The target was a DUF6950 domain-containing protein from Rhizobiaceae.

Target sequence: MAELVTAVDRLDEFLSWYGSLPWSPGSKVDCCLTLAEWAIWLSHADPAAHLRGTYDSDDGFRAIIAAYQGVVPLVASCLPSAAAPTASPRRGDIGVIGARVNPLHQFGAIHDGRGWIVRQKQGFGRMSARTLAAWTITAK

Starting minibinder sequence: MRIKVKELLEELEGMDIDEIYERLYEKYGKKKITLEIADFIIAFVYGVPPISLPSPLPPPETVEELERLINQ

Predicted structure:
Amino acid sequence: MAELVTAVDRLDEFLSWYGSLPWSPGSKVDCCLTLAEWAIWLSHADPAAHLRGTYDSDDGFRAIIAAYQGVVPLVASCLPSAAAPTASPRRGDIGVIGARVNPLHQFGAIHDGRGWIVRQKQGFGRMSARTLAAWTITAK
Amino acid sequence: MRIKVKELLEELEGMDIDEIYERLYEKYGKKKITLEIADFIIAFVYGVPPISLPSPLPPPETVEELERLINQ
């Protein structure tokens, strides 16, 4: 009971803090770095350290995604060892969601218990799309 | 026929991304709404950057720019 309440509080604090930051692809804030920042918030080493500073624009971000052939392979290449795949995402889980029609139209997302939210240029927003992959990150 | 983008975005609000593609193609056709243009529309619906692979079209930054692009 107390641990579930604490987990909810940690995510709410993260979303409030991270959602207030300015959009900064390749530095701190984009839809995929969101997942790395959440892992860091859960006390893991930065799983995307090698990507930071390698791009600095939306165009650069799209080039990285293209080089990995999608957001799923990109995220999968960076996962901490504490990330376990899940078929039933729940609050605090991370994922990649996307379109069937355009399979390269993919987004890093966090599950808030009701569905997927994505870091937008301003704050977070709910997005309805297919779950392409999802993982539970165990807090340290 | 000229598409009024503000009204279109309101119609699409809350739709699943795959449903948006289907609605756009059914209503306007793939010659009017290319995959790249559909991705731009979805980006405005959800307030996210377009994720389409590199393209010759510069991403529109405002509703008015998107409307000009669609109605060319």
């Amino acid at each position: 009971m107390a641990e579930l309440v604490t987990a909810v509080d940690r995510l709410d604090e993260f979303l409030s803090w991270y959602g207030s930051l300015p959009w900064s692809p390749g530095s701190k804030v984009d839809c995929c770095l969101t997942l790395a920042e959440w892992a860091i918030w859960l006390s893991h080493a930065d799983p995307a350290a090698h990507l930071r500073g390698t791009y600095d624009s939306d165009d650069g971000f799209r080039a990285i995604i293209a080089a990995y052939q999608g957001v799923v392979p990109l995220v999968a290449s960076c996962l901490p060892s504490a990330a376990a795949p899940t078929a039933s995402p729940r609050r605090g889980d991370i994922g990649v969601i996307g379109a069937r029609v355009n399979p390269l139209h993919q987004f890093g997302a966090i599950h808030d218990g009701r569905g997927w939210i994505v870091r937008q240029k301003q704050g977070f927003g709910r997005m309805s799309a297919r779950t392409l992959a999802a993982w539970t990150i165990t807090a340290k | 026929m000229r598409i009024k983008v503000k009204e279109l975005l309101e119609e699409l609000e809350g739709m699943d991304i795959d449903e948006i593609y289907e609605r756009l193609y059914e209503k306007y056709g793939k010659k009017k709404i290319t995959l790249e243009i559909a991705d731009f529309i979805i980006a405005f619906v959800y307030g996210v950057p377009p994720i389409s692979l590199p393209s010759p079209l510069p991403p529109p930054e405002t509703v008015e720019e998107l409307e000009r692009l669609i109605n060319q």

All structures and binding effects described here were computed, and none has been tested by experiment.

## Design 1: D16S

The binder substitution D16S was expected to hurt binding severely. D16, in the loop before the binder's second helix, had rested against target S128 and hydrogen-bonded to it. With serine there, the complex could not be modeled reliably. Serine also forms hydrogen bonds, so aspartate's longer reach or its charge may have mattered.

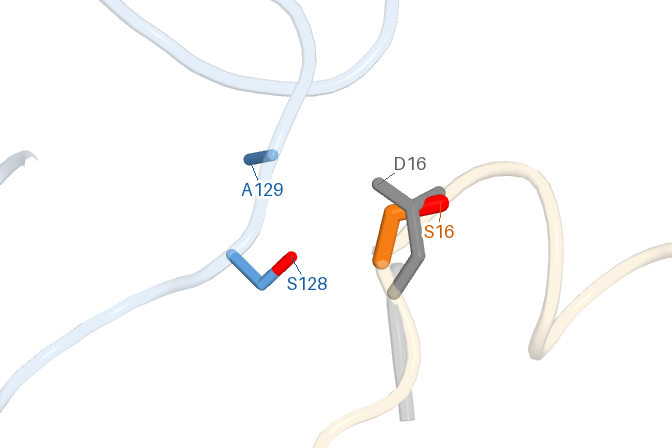
D16S is shown near target S128 and A129, with the old side chain in gray, the new one in orange and target residues in blue. Each close-up shows one of several predicted models, with close polar atoms joined by dashes; the text follows the consensus of the predictions, so the two can differ.

## Design 2: I17T and E22G

Together, I17T and E22G in the second helix were computed to be highly unfavorable. I17 had packed against target A99, F107, M127 and A129 and shared a backbone hydrogen bond with S128, while E22 had formed a salt bridge with target R100. No dependable binding mode remained. Threonine offered less nonpolar surface and glycine removed the charge, so either could have been responsible.

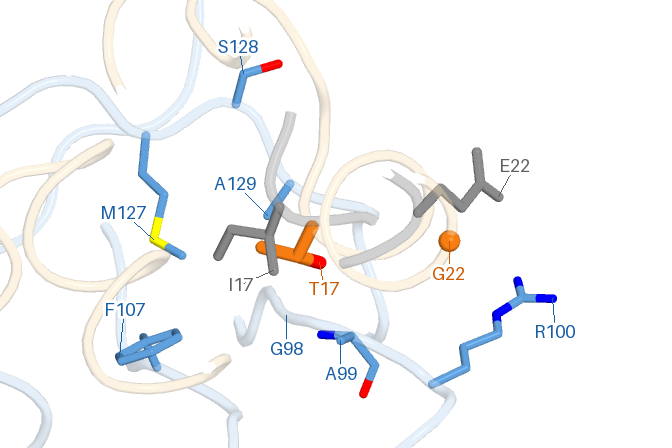
I17T and E22G are shown with target A99, R100, F107, M127 and A129.

## Design 3: V48N

V48N was expected to reduce affinity sharply. In the loop after the binder's third helix, V48 had nestled against target F107, Q120 and M127. The asparagine variant had no well-defined placement, probably because a polar amide is costly to bury beside phenylalanine and methionine.

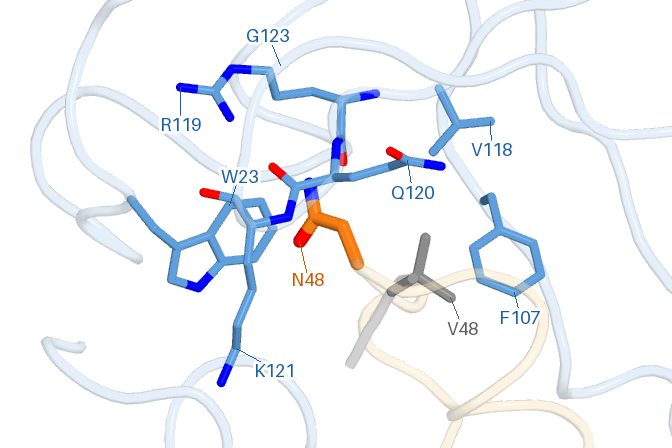
V48N, laid onto the parent's pose, is shown near target F107, Q120 and K121.

## Design 4: Y21T and Y46L

Replacing two tyrosines, through Y21T and Y46L, was expected to hurt binding badly. Y21, in the second helix, had lain against target A99 and V101 and hydrogen-bonded to H105. Y46, in the third, had packed on target M127 and bonded to Q120 through its own backbone. The modeled interface became uncertain. Smaller side chains plausibly left gaps, though the two effects could not be separated.

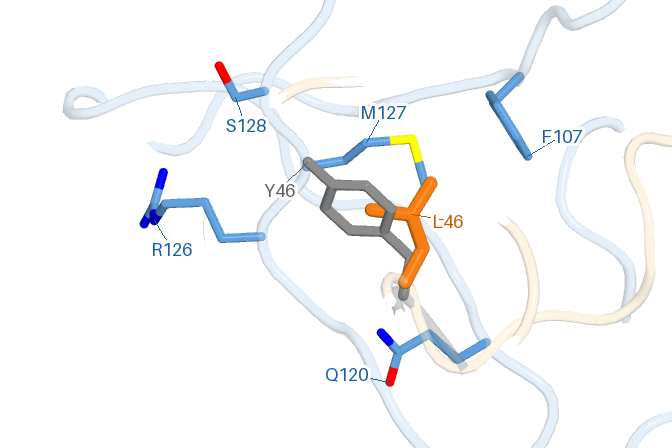
Y46L, laid onto the parent's pose, is shown with target Q120, M127 and S128.

## Design 5: D18N

D18N was computed to be strongly unfavorable. From the second helix, D18 had touched target A99 and R100 and hydrogen-bonded to the R100 backbone. Asparagine kept nearly the same shape but gave no trustworthy complex. This suggested a need for the carboxylate, a stronger hydrogen-bond acceptor whose charge suits an arginine-bearing loop.

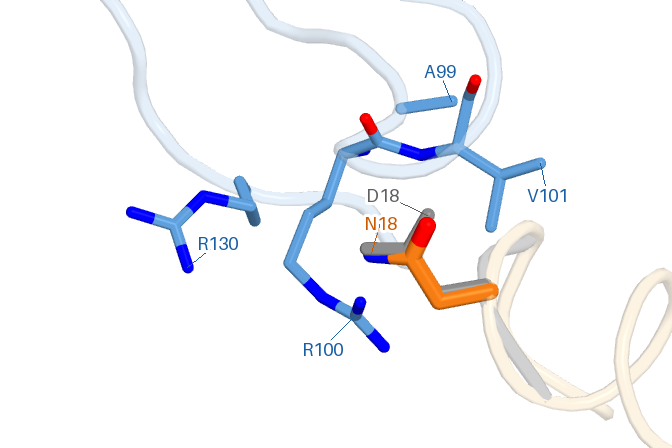
D18N, laid onto the parent's pose, is shown with target A99, R100, V101 and R130.

## Design 6: I42N

The third-helix substitution I42N was expected to reduce affinity greatly. I42 had packed against just one target residue, H105, yet with asparagine the binder's position became unclear. Isoleucine may have supplied a nonpolar surface for the histidine ring while also supporting the binder's own fold.

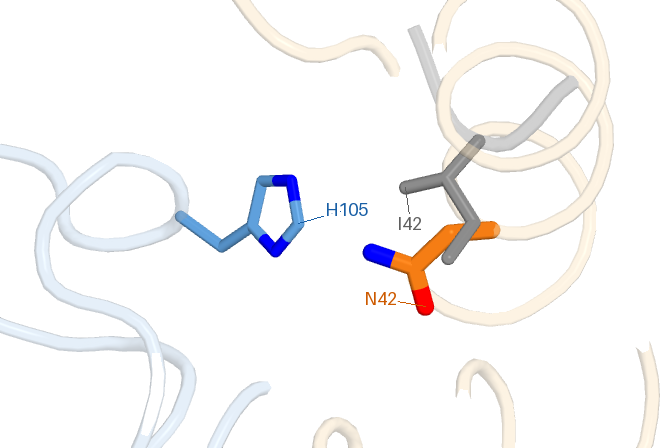
I42N is shown beside target H105.

## Design 7: I17D

On its own, I17D was computed to be very unfavorable. The model could no longer place the binder with confidence. Aspartate put a charge where isoleucine had met target A99, F107, M127 and A129, and stripping water from a carboxylate in such nonpolar surroundings was a likely penalty. That reading also fitted design 2, with its polar threonine here.

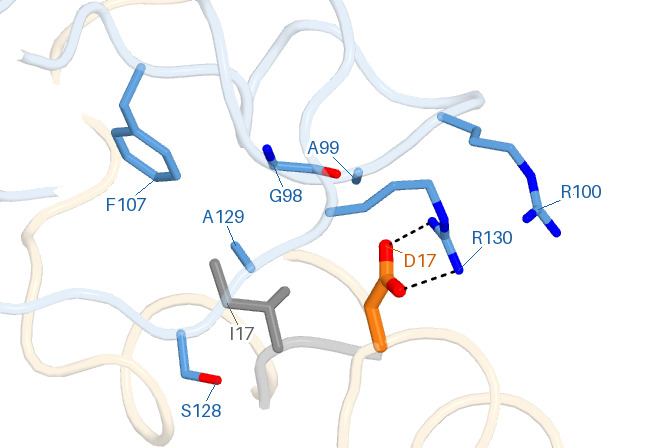
I17D is shown among target A99, F107, S128 and A129.

## Design 8: D39G

D39G was expected to hurt binding considerably. D39, in the third helix, had hydrogen-bonded to target N102 and H105 and packed against the latter. The glycine variant lacked a convincing bound arrangement. Glycine has no side chain to make those bonds, and its flexibility may also have loosened the helix.

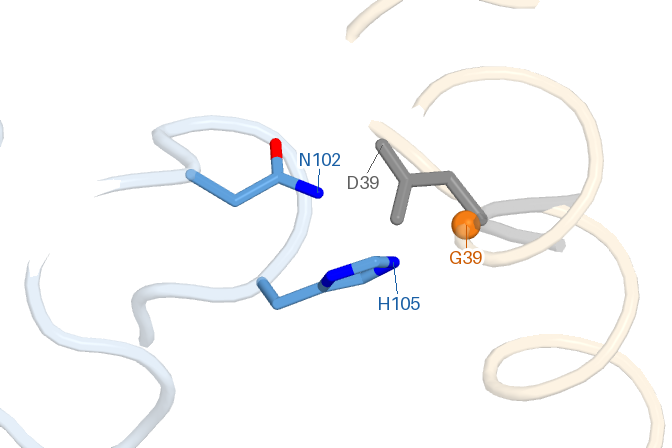
D39G is shown facing target N102 and H105.

## Design 9: P59L

Farther along the binder's long loop, P59L was computed to be markedly unfavorable. P59 had only grazed target R62, so its contacts did not explain why the leucine variant could not be positioned reliably. Proline restricts the backbone and may have helped hold the loop in shape.

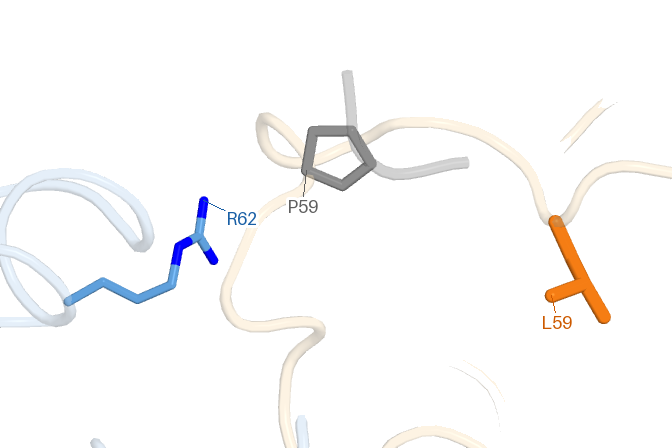
P59L, laid onto the parent's pose, is shown near target R62.

## Design 10: I51T

I51T, in the same loop, was expected to enhance affinity. Isoleucine had packed only against target F107. Threonine kept that contact, added one with target I65 and formed a hydrogen bond to the backbone of Q106, in a target strand. It seemed to suit the site because its methyl group can pack while its hydroxyl satisfies a backbone polar group. This design became the parent sequence.

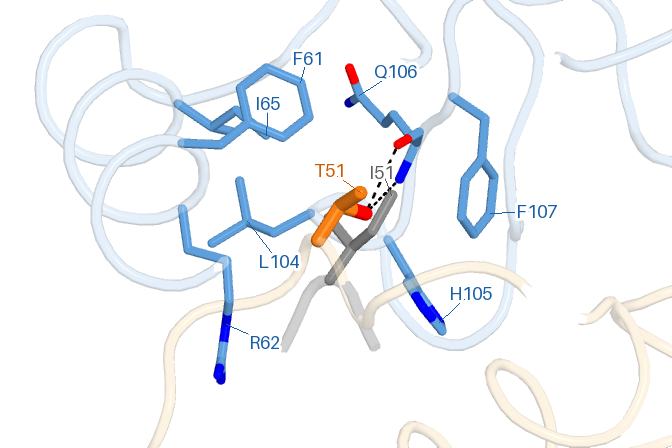
I51T is shown with target I65, Q106 and F107.

## Design 11: T51V and L53D

The loop substitutions T51V and L53D were together expected to reduce affinity substantially, and the complex became poorly defined. Valine resembled threonine in shape but lacked the hydroxyl that had bonded to target Q106. Aspartate brought a charge where L53 had rested on the nonpolar target residue A66. Either could account for the result, and the parent sequence was retained.

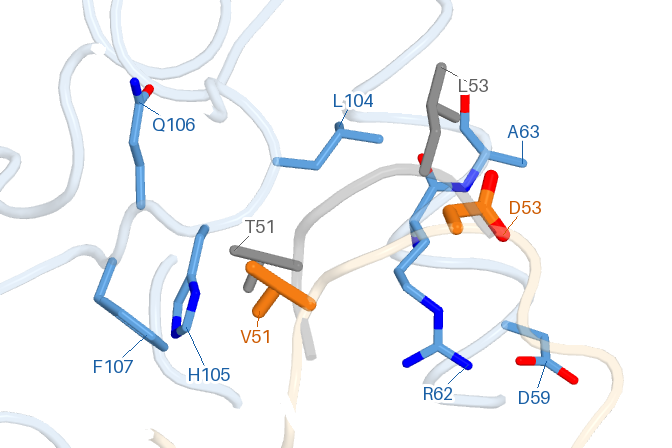
T51V and L53D are shown near target R62, L104, Q106 and F107.

## Design 12: D39Y

D39Y was computed to be heavily unfavorable, leaving no credible model of the complex. A bulky ring replaced the compact acid that had bonded to target N102 and H105. Since both removing and enlarging this side chain had fared poorly, the simplest inference was that the site needed aspartate's particular hydrogen-bonding geometry.

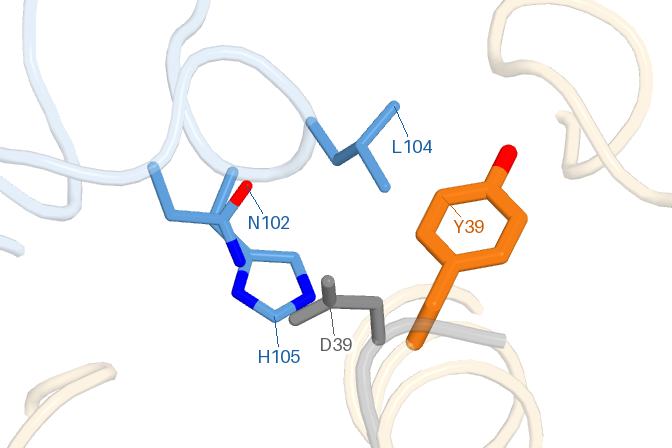
D39Y is shown with target N102, L104 and H105.

## Design 13: Y25I and L35M

Combining Y25I and L35M was expected to help binding. In the second helix, Y25 had only brushed target V101, and isoleucine made no consistent contact with the target. In the third, L35 had packed on target N102, whereas methionine reached both N102 and V101. Its longer, flexible chain may have fitted this target loop better, but neither substitution was tried alone. Both were carried into the parent sequence.

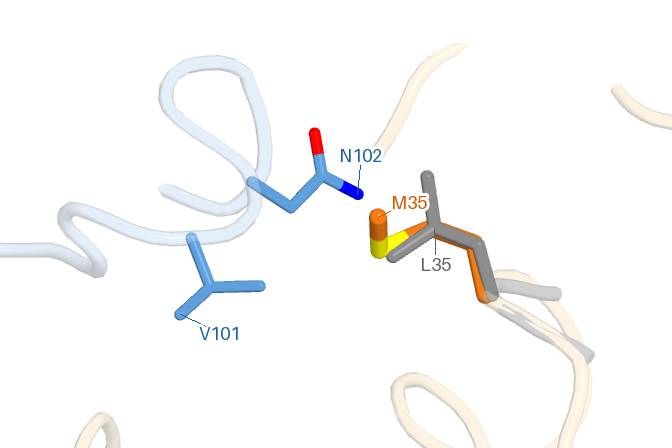
L35M is shown against target V101 and N102.

## Design 14: I17N and Y46D

I17N with Y46D was expected to hurt binding a great deal. I17 had occupied the nonpolar patch of target A99, F107, M127 and A129. Y46 had packed on target M127 and, in this parent, bonded to the S128 backbone as well as to Q120. No stable prediction of the interface emerged. Both substitutions traded nonpolar surface for short polar groups, a likely mismatch, although their shares of the loss were unknown.

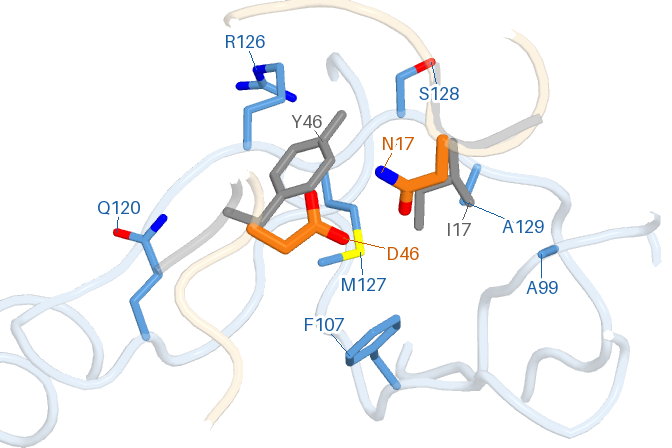
I17N and Y46D, laid onto the parent's pose, are shown with target A99, F107, Q120, M127 and S128.

## Design 15: L53P

L53P was computed to be favorable. In this parent, L53 had packed on target A66 and L104, and its backbone had hydrogen-bonded to R62. Proline gave up A66 but kept the other two.

The interface also shifted elsewhere. Binder E22 regained its salt bridge with target R100, P50 packed on R62, and the T51 backbone bonded to H105. Meanwhile, binder I17 lost contact with target F107 and M127, and M35 with V101. Proline may have stiffened the loop in a useful shape while staying nonpolar, unlike the aspartate tried earlier. This design became the new parent sequence.

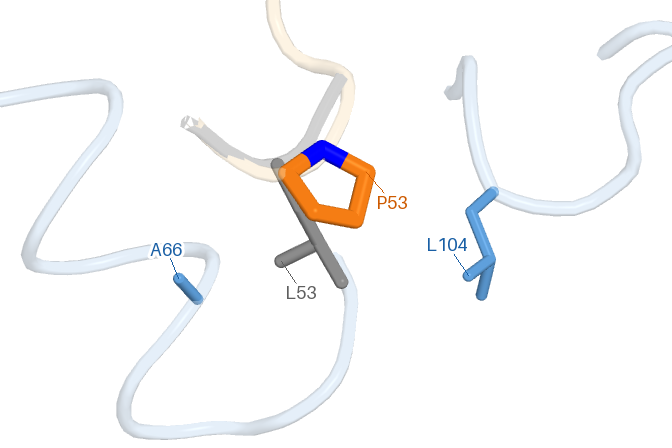
L53P is shown beside target A66 and L104.

## Design 16: I17L and T51G

The pair I17L and T51G was expected to reduce affinity steeply. Leucine kept the backbone bond to target S128 and the contact with A129, but packed on G98 and H105 in place of A99. Glycine merely skimmed target R62 and L104, losing threonine's packing on I65 and F107 and its bonds to H105 and Q106.

The binder's P50 backbone gained a bond to target R62, but D18 lost its hold on target V101, and Y21 no longer touched N102. The missing threonine contacts offered a plausible explanation, though the altered fit at position 17 could also have contributed.

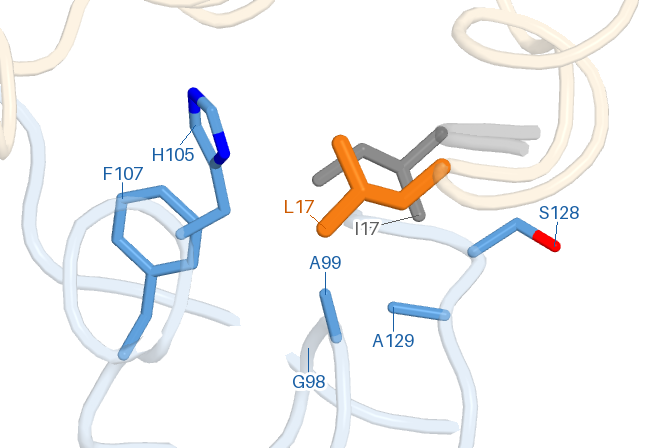
I17L is shown with target G98, A99, H105, S128 and A129.

## Design 17: M35I

M35I was computed to be deeply unfavorable. Methionine had packed against target N102, and with isoleucine the binding mode was unresolved. Both leucine and methionine had been accommodated here, so isoleucine's branch next to the backbone may have crowded the site or suited the helix less well. The parent sequence stood.

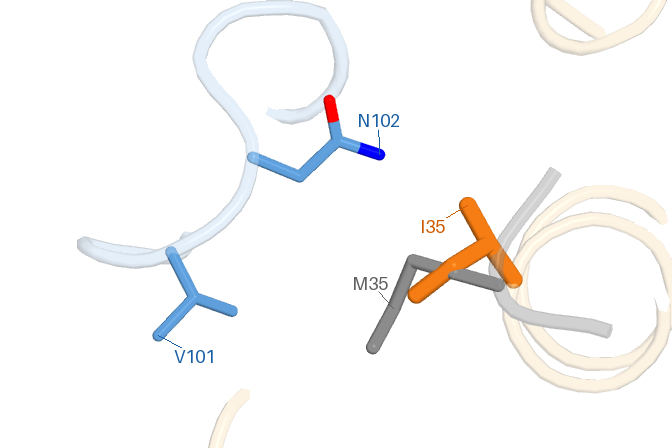
M35I is shown near target V101 and N102.

## What the predictions favored

The best sequence was design 15, which carried Y25I, L35M, I51T and L53P. It had a confidently modeled interface and was expected to bind far better than the starting minibinder.

Final sequence: MRIKVKELLEELEGMDIDEIYERLIEKYGKKKITMEIADFIIAFVYGVPPTSPPSPLPPPETVEELERLINQ

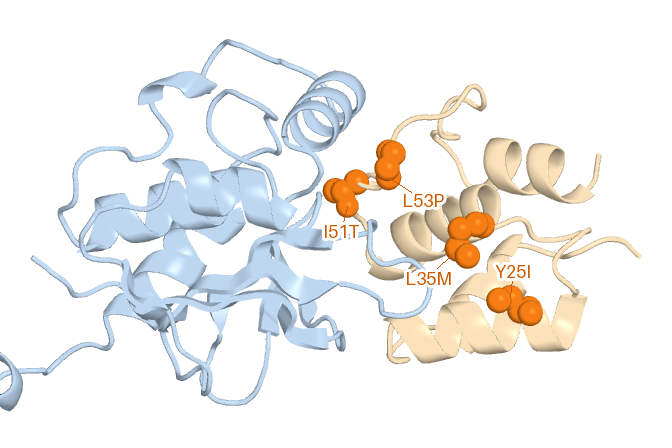
The whole final complex is shown with the target in pale blue, the binder in pale orange and the side chains that differ from the start as orange spheres.

Along the target loop from A99 to H105, the predictions favored precisely placed polar groups on the binder. In the final model, D18 bonded to the backbone of target R100 and V101 and formed a salt bridge with R130, while D39 bonded to N102 and H105. Binder D16 also appeared important, at target S128. E22 and Y21 engaged target R100 and H105, respectively, but were only ever changed alongside other residues.

Nonpolar side chains were favored at binder I17 against target A99 and A129, at I42 against H105, and at V48 against F107. Binder Y46 covered target M127, and position 35 accepted methionine or leucine beside N102. In the binder's long loop, the predictions preferred threonine at 51, able both to pack on target I65 and F107 and to bond to the Q106 backbone, along with prolines at 53 and 59.

The changes to avoid, by these predictions, were polar or charged groups at binder positions 17, 42 and 48, loss of the aspartates at 16, 18 and 39, and isoleucine at 35.